# Fitting a minibinder to an AtuA-like ferredoxin-fold protein

The target was an AtuA-like ferredoxin-fold domain-containing protein. Its binding site spread across several beta strands and an adjoining loop, and an 81-residue minibinder lay against it with its third and fourth helices.

Target sequence: MKVQLQHLAHARSGDKGDIANIAVFAYEPEFYPLLKAQLTAERFKAFYQGAITGQVLRYEVDNLDALNFVCHGALGGGVSRSLCLDNYGKALSAAVLGFEVALPEAWFDKLRGRHLLTRQERP

Starting binder: SKERLMAELEREALALAKQFEAGEISEDEYIRKIKRLIERFYKLSPIEILEALMMVVASISMEETGKVLFEAANEVFKRRQ

The predicted pose of the binder on its target:
């Protein structure tokens, strides 16, 4: 089955200049290996469809079941400048929760917010 | 306050990271000092520590500096389990 990341993890964000930091925390330890395998730096950058123009670096903190993404060239010019949205980092962390993750259907009962799954996401 | 402690951790960790990038301390020294620093902030949760350290990575220039920083933090979190 495929589900949105929001059912497996939460995200926190920060930013400084044109750099955005996004941390993804798995809700359960058994979700973390799936996130490590599927939420690569390359797929993270591609998910944003060009909103991140620079390098994306992924750092793993295995003892917290966490993946940290440092994103260079995120809407170029920083949070408080011109055409950027206020709270730009928060917009990026909210959006990534829509990233689709493939998982075994047997995991349905472990998912957070599973009552919000679409008909296509339900087993 | 936790915000003040997080800002203090960020400031001190950034100083160590910049010393490492400038070649003023070795990688082994950087790891040792970062671990000791994180242990002093025992009133912060692991998530709060991680949040402060993420702000450091926004201010460094070398990928290795960030990698070593999070590896050192991960080792401290292992011991807190």
């Amino acid at each position: 089955m495929k589900v949105q990341l929001q059912h497996l993890a939460h995200a926190r964000s920060g930013d400084k200049g044109d750099i955005a930091n996004i941390a993804v925390f798995a809700y359960e330890p058994e979700f973390y290996p799936l996130l490590k395998a599927q939420l690569t730096a390359e797929r993270f950058k591609a998910f944003y469809q060009g909103a991140i123009t620079g390098q994306v670096l992924r750092y793993e903190v295995d003892n917290l079941d966490a993946l940290n993404f440092v994103c260079h060239g995120a809407l170029g010019g920083g949070v408080s400048r011109s055409l950027c949205l206020d709270n730009y980092g928060k917009a990026l962390s909210a959006a990534v929760l829509g990233f689709e993750v493939a998982l075994p259907e047997a995991w349905f009962d472990k998912l957070r917010g599973r009552h919000l799954l679409t008909r296509q996401e339900r087993p | 306050s936790k915000e003040r402690l997080m800002a203090e951790l960020e400031r001190e960790a950034l100083a160590l990271a910049k010393q490492f990038e400038a070649g003023e301390i070795s990688e082994d020294e950087y790891i040792r000092k970062i671990k000791r620093l994180i242990e002093r902030f025992y009133k912060l949760s692991p998530i709060e520590i991680l949040e402060a350290l993420m702000m450091v990575v926004a201010s460094i220039s070398m990928e290795e500096t960030g990698k070593v920083l999070f590896e050192a933090a991960n080792e401290v979190f292992k011991r807190r389990q």

The target offered nonpolar surface at Phe25, Tyr59, Val61 and Leu64, positive charges at Arg12 and Lys16, and polar loop residues at Asp62 and Asn63. Each trial made substitutions in the incumbent, the best design up to that point. Every structure, and every rise or fall in binding, was a computed prediction that no measurement confirmed.

## The target loop and its neighboring strands

Trial 1 made Leu50→Met + Phe70→Ser + Asn74→Tyr in the binder. Leu50 and Phe70 had covered the patch around target Val61, and Asn74 had hydrogen-bonded to the target loop. The variant ranked lower than the start. It had no reliable pose, so one could only infer that serine covered too little surface or that tyrosine fitted the loop poorly.

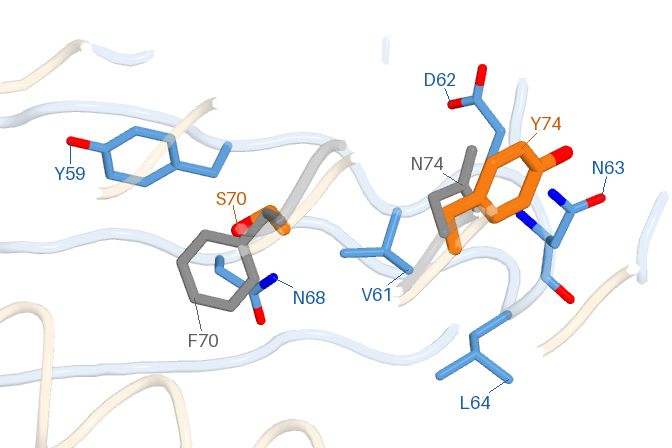
Binder Asn74→Tyr + Phe70→Ser laid onto the earlier pose near target Tyr59, Val61 and Asn63, with old side chains gray, new ones orange and target residues blue. Throughout, dashed lines are the polar contacts of just the one model drawn; a bond that most other predictions lack is treated as absent in the text.

Trial 2 tried Glu51→Leu + Asn74→Asp, changing the salt-bridge partner of target Arg12 and that same loop contact. Predicted affinity was lower. The binder could not be placed with confidence, but leucine cannot form a salt bridge, which offered a plausible reason.

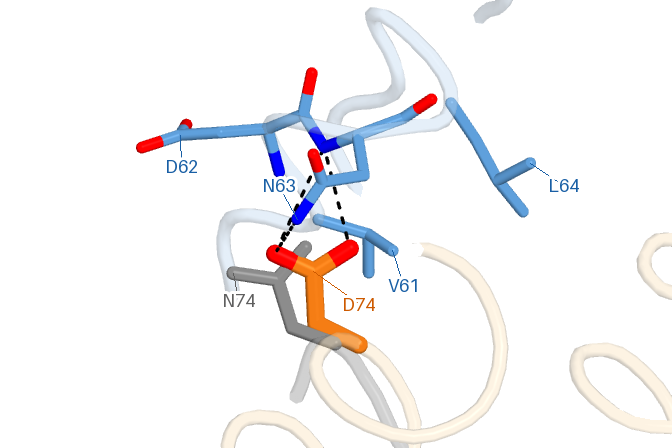
Binder Asn74→Asp beside target Val61, Asp62, Asn63 and Leu64.

Trial 3 combined Pro46→Asn + Val57→Thr + Asn74→Asp. Pro46 had rested on target Leu64, Val57 on target Tyr59 and Val70, and Asn74 on the loop. This design ranked higher and became the incumbent. Thr57 kept valine's contacts and added a hydrogen bond to target Asn21, while Asp74 retained the loop hydrogen bonds despite the nearby negative charge of target Asp62. The new hydroxyl may have helped, although no substitution was tested alone.

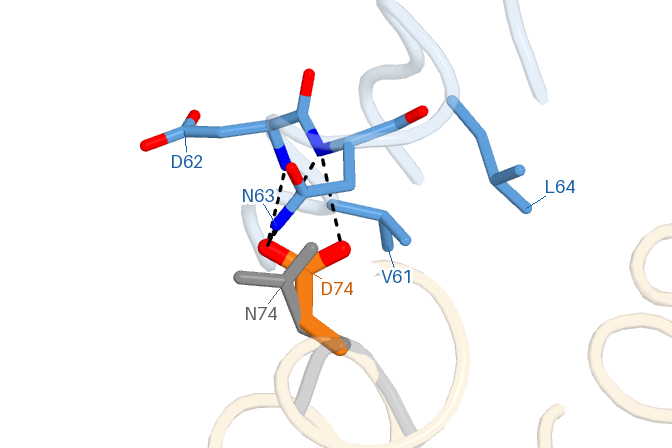
Binder Asn74→Asp with target loop residues Asp62, Asn63 and Leu64.

In trial 4 came Phe70→Tyr + Lys78→Leu, where the ring had lain against target Tyr59 and Val61 and the lysine against target Asn63. The predicted effect was positive, and both substitutions were carried forward. The earlier contacts persisted, and Tyr70 also hydrogen-bonded to target Asn68. That bond may have contributed, as may the removal of lysine from beside the loop.

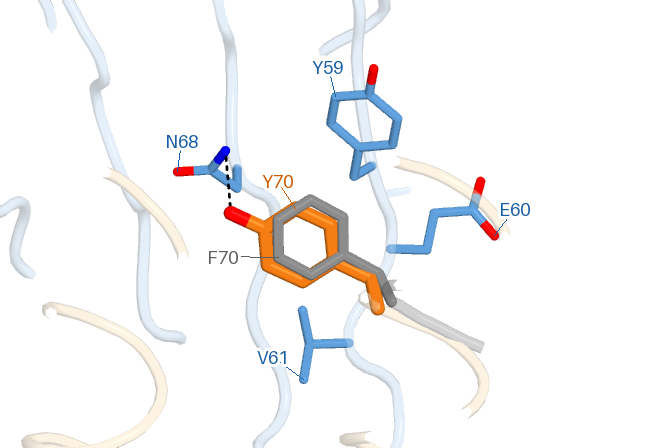
Binder Phe70→Tyr among target Tyr59, Val61 and Asn68.

## Around target Arg12, Tyr59 and Asn63

Trial 5 introduced Glu51→Leu + Leu78→Lys, at the salt bridge to target Arg12 and the contact with target Asn63. By the model, this variant was less likely to bind than the incumbent. Both new side chains still touched those partners, but the salt bridge was gone, suggesting that contact with the arginine was no substitute for charge pairing.

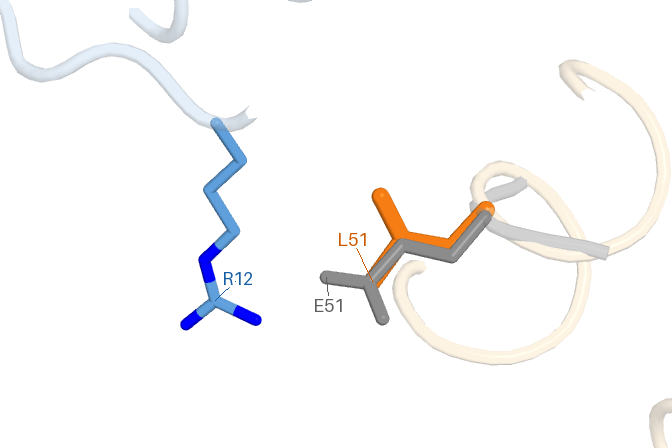
Binder Glu51→Leu next to target Arg12.

Trial 6 made Thr57→Tyr + Gly66→Ile + Lys67→Trp. In this incumbent, Thr57 only grazed target Asn21, Asn68 and Val70, and the other two brushed target Tyr59. The set was predicted to be severely damaging, and no dependable pose emerged. Light contact need not mean spare room, and the larger side chains may have pushed the helices off the strands.

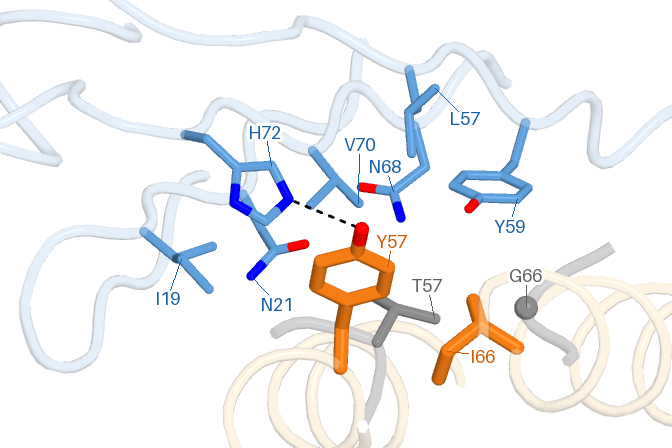
Binder Thr57→Tyr + Gly66→Ile near target Asn21, Tyr59, Asn68 and Val70.

Glu51→Phe + Phe77→Ile followed in trial 7. Glu51 had paired with target Arg12, and Phe77 had spanned target Val61 and Leu64. Predicted affinity was far lower. Phe51 lay against target Arg12 and Phe25, and binder Met54 gained contact with target Asn68, but Ile77 reached only target Leu64. The added packing apparently could not repay the lost salt bridge and shorter reach.

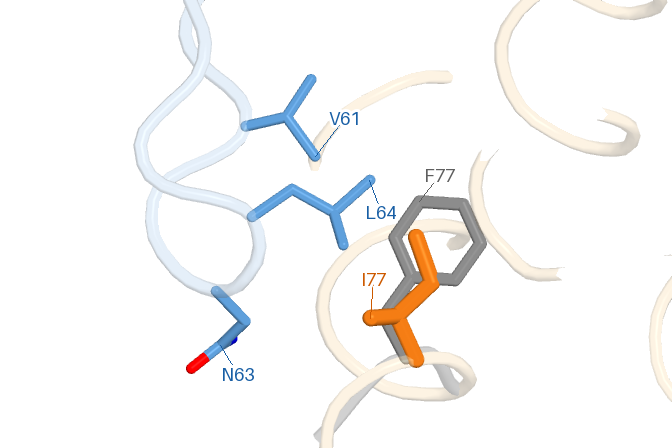
Binder Phe77→Ile beside target Val61, Asn63 and Leu64.

Trial 8 tested Ile47→Val + Asp74→Asn + Leu78→Lys. Ile47 had touched target Phe25, while the other two had met the loop at target Asn63. The design ranked lower. Its contacts were nearly unchanged, apart from removal of the like-charge approach to target Asp62, and did not explain the result.

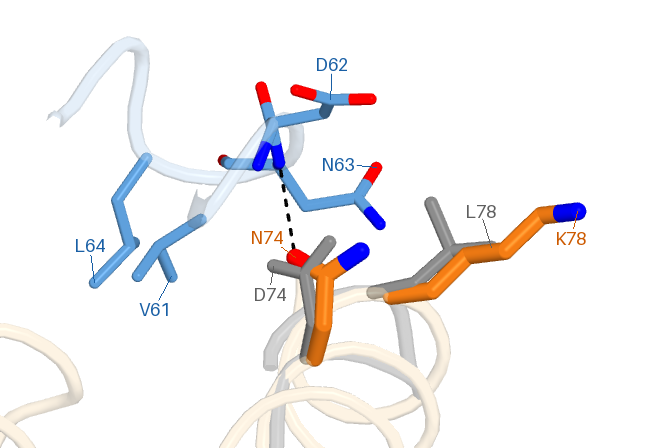
Binder Asp74→Asn + Leu78→Lys at target Asp62 and Asn63.

## From target Lys16 across to the loop

Trial 9 brought Ala58→Ile + Tyr70→Leu + Leu78→Thr. Ala58 had touched only target Lys16, Tyr70 had met target Tyr59, Val61 and Asn68, and Leu78 had leaned on target Asn63. The combination was predicted to be advantageous and became the incumbent.

Ile58 now reached target Asp15, Lys16, Ile19, Asn21 and Val70. Leu70 gave up the hydrogen bond to target Asn68, which binder Thr57 took over, and Thr78 stayed on the loop. Binder Glu63 gained a backbone hydrogen bond to target Tyr59, while binder Met54 lost one to target Asn21. Filling the space around the alanine seemed a likely benefit, though the credit belonged to the whole set.

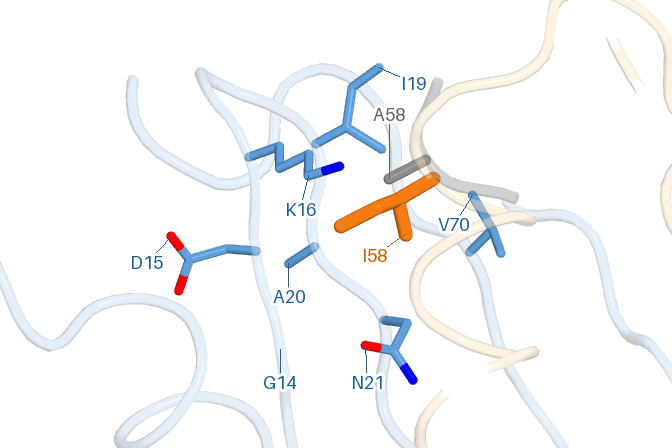
Binder Ala58→Ile among target Asp15, Lys16, Ile19, Asn21 and Val70.

Trial 10 made Gly66→Gln + Asp74→Tyr + Thr78→Lys. The glycine had skimmed target Tyr59, the aspartate had hydrogen-bonded to the loop, and the threonine had touched target Asn63. The variant ranked far lower and could not be positioned reliably. As in trial 1, tyrosine may have been too bulky for a place that suited a short polar side chain.

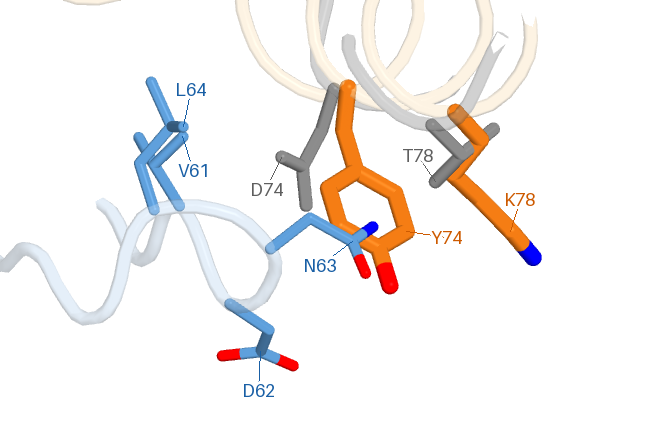
Binder Asp74→Tyr + Thr78→Lys laid onto the earlier pose beside target Asp62 and Asn63.

## The patch around target Val61 and Leu64

Trial 11 combined Lys35→Glu + Leu50→Phe + Asp74→Asn. Lys35 had no steady partner on the target, Leu50 had sat on target Val61 and Leu64, and Asp74 had bonded to the loop. The predicted effect was strongly negative. Phe50 reached further, to target Ala23, Phe25 and Asn68, but Asn74 lacked the bond to the backbone of target Asp62, and binder Asn46 and Thr57 lost packing. The ring may have gained its contacts by shifting the helix.

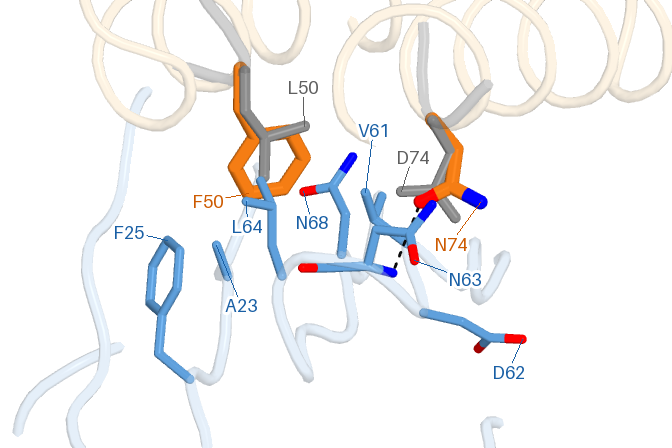
Binder Asp74→Asn + Leu50→Phe with target Phe25, Val61, Asn63 and Leu64.

In trial 12, Leu50→Tyr + Leu70→Val + Phe77→Tyr replaced side chains that had all touched target Val61. By the model, the result was much less likely to bind. Tyr50 kept leucine's partners, but binder Val70 scarcely reached the strand, and Tyr77 left the patch for target Asn63. A shorter side chain and added hydroxyls probably made a poorer cover for this nonpolar surface.

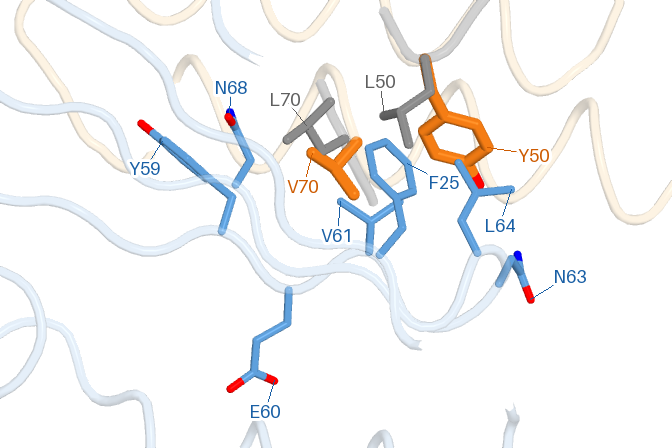
Binder Leu50→Tyr + Leu70→Val near target Phe25, Tyr59, Val61 and Leu64.

Trial 13 tried Gly66→His + Phe77→Val, where glycine had lightly met target Tyr59 and phenylalanine had covered target Val61 and Leu64. Predicted affinity was much lower. With no trustworthy pose, crowding by histidine and lost coverage by valine both remained conjectures.

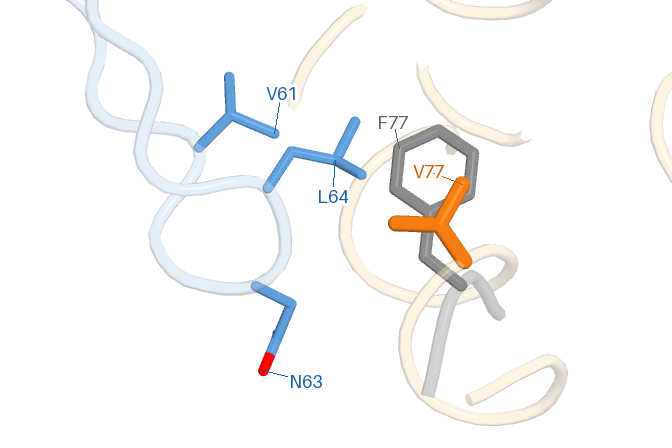
Binder Phe77→Val next to target Val61, Asn63 and Leu64.

## The strands bearing target Arg12, Tyr59 and Asn68

Trial 14 introduced Asn46→Met + Glu51→Arg + Glu63→Met. Asn46 had touched target Leu64, Glu51 had paired with target Arg12, and Glu63 had lain along target Leu57 and Tyr59. These substitutions were predicted to be highly damaging. The binder's placement was uncertain, but an arginine facing target Arg12 would be expected to turn attraction into repulsion.

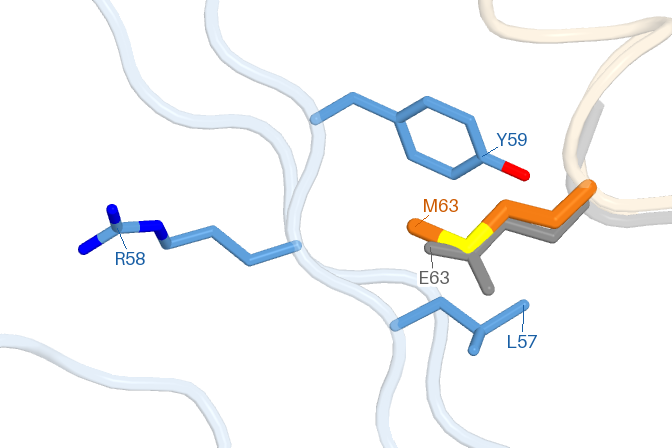
Binder Glu63→Met beside target Leu57, Arg58 and Tyr59.

Met54→Asn + Glu63→Phe + Leu70→Trp made up trial 15. Met54 had rested on target Ala23 and Asn68, and the other two had both touched target Tyr59. The design ranked far lower. The new rings kept their predecessors' packing partners. Asn54 traded target Ala23 for Asn21 and hydrogen-bonded to target Asn68, whose bond with binder Thr57 disappeared. Losing methionine's nonpolar bulk in the middle of the interface may have been costly.

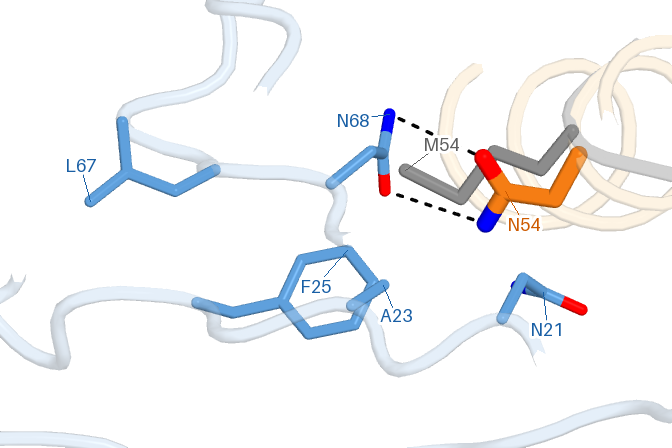
Binder Met54→Asn among target Asn21, Ala23, Phe25 and Asn68.

Trial 16 tested Ile58→Ser + Asp74→Asn + Thr78→Lys. Ile58 had filled the space by target Lys16, Ile19 and Val70, while the others had met the loop. The predicted effect was sharply negative. Loop contacts largely survived, but Ser58 offered only a hydrogen bond to target Asn21, which pointed to lost packing as a likely cause.

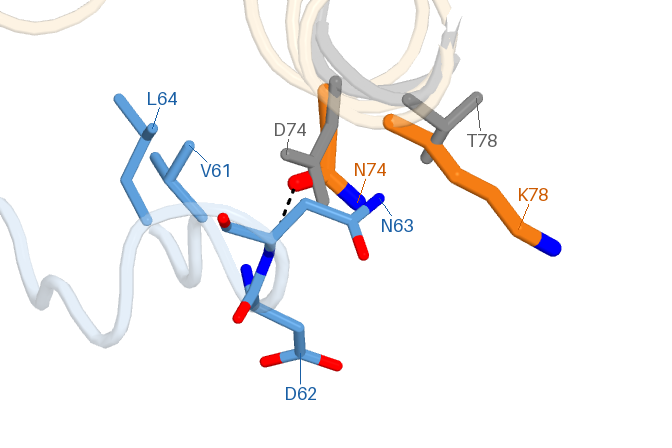
Binder Asp74→Asn + Thr78→Lys alongside target Val61, Asp62 and Asn63.

Trial 17 made Thr57→Trp + Phe77→Tyr. Thr57 had touched target Tyr59 and hydrogen-bonded to target Asn68, and Phe77 had lain across target Val61 and Leu64. This variant was far less likely to bind, by the model, and found no convincing pose. Together with trial 6, it suggested that binder position 57 had little room for a ring.

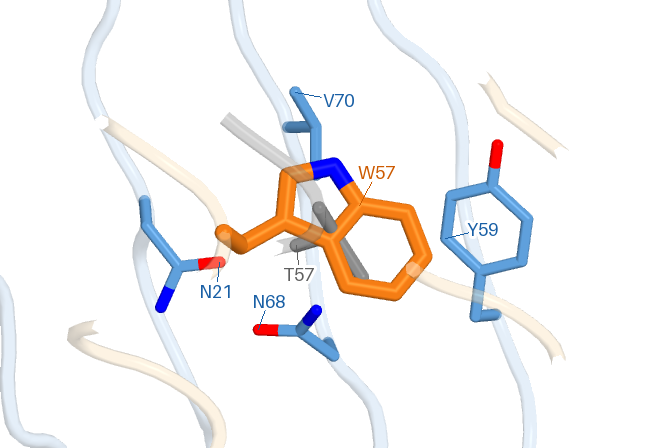
Binder Thr57→Trp near target Asn21, Tyr59, Asn68 and Val70.

## The interface as a whole

The best design came from trial 9. It ranked far higher than the start, had a confidently predicted interface, and carried Pro46→Asn + Val57→Thr + Ala58→Ile + Phe70→Leu + Asn74→Asp + Lys78→Thr.

Final binder: SKERLMAELEREALALAKQFEAGEISEDEYIRKIKRLIERFYKLSNIEILEALMMVTISISMEETGKVLLEAADEVFTRRQ

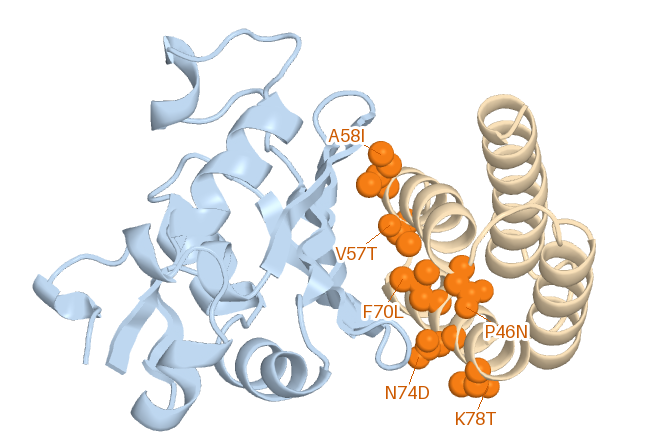
The final complex, with the target pale blue, the binder pale orange and side chains that differ from the start as orange spheres.

Because substitutions always came in groups, the lessons for single positions remained inferences. The predictions favored a nonpolar cover over target Phe25, Tyr59, Val61 and Leu64, supplied by binder Ile47, Leu50, Leu70 and Phe77. They also favored binder Met54 over target Ala23, and a branched hydrophobic residue at binder position 58, reaching toward target Ile19.

Among polar contacts, they favored an acid at binder position 51 facing target Arg12, a compact threonine at 57 near target Asn68, and an aspartate at 74 hydrogen-bonding to the target loop.

Designs ranked lower when they lost the salt bridge, put rings at binder positions 50, 57 or 74, enlarged Gly66, replaced Phe77, shrank position 70 below leucine or restored Lys78. Overall, the predictions favored close-fitting nonpolar side chains flanked by short polar ones, with extra bulk only where the target left room.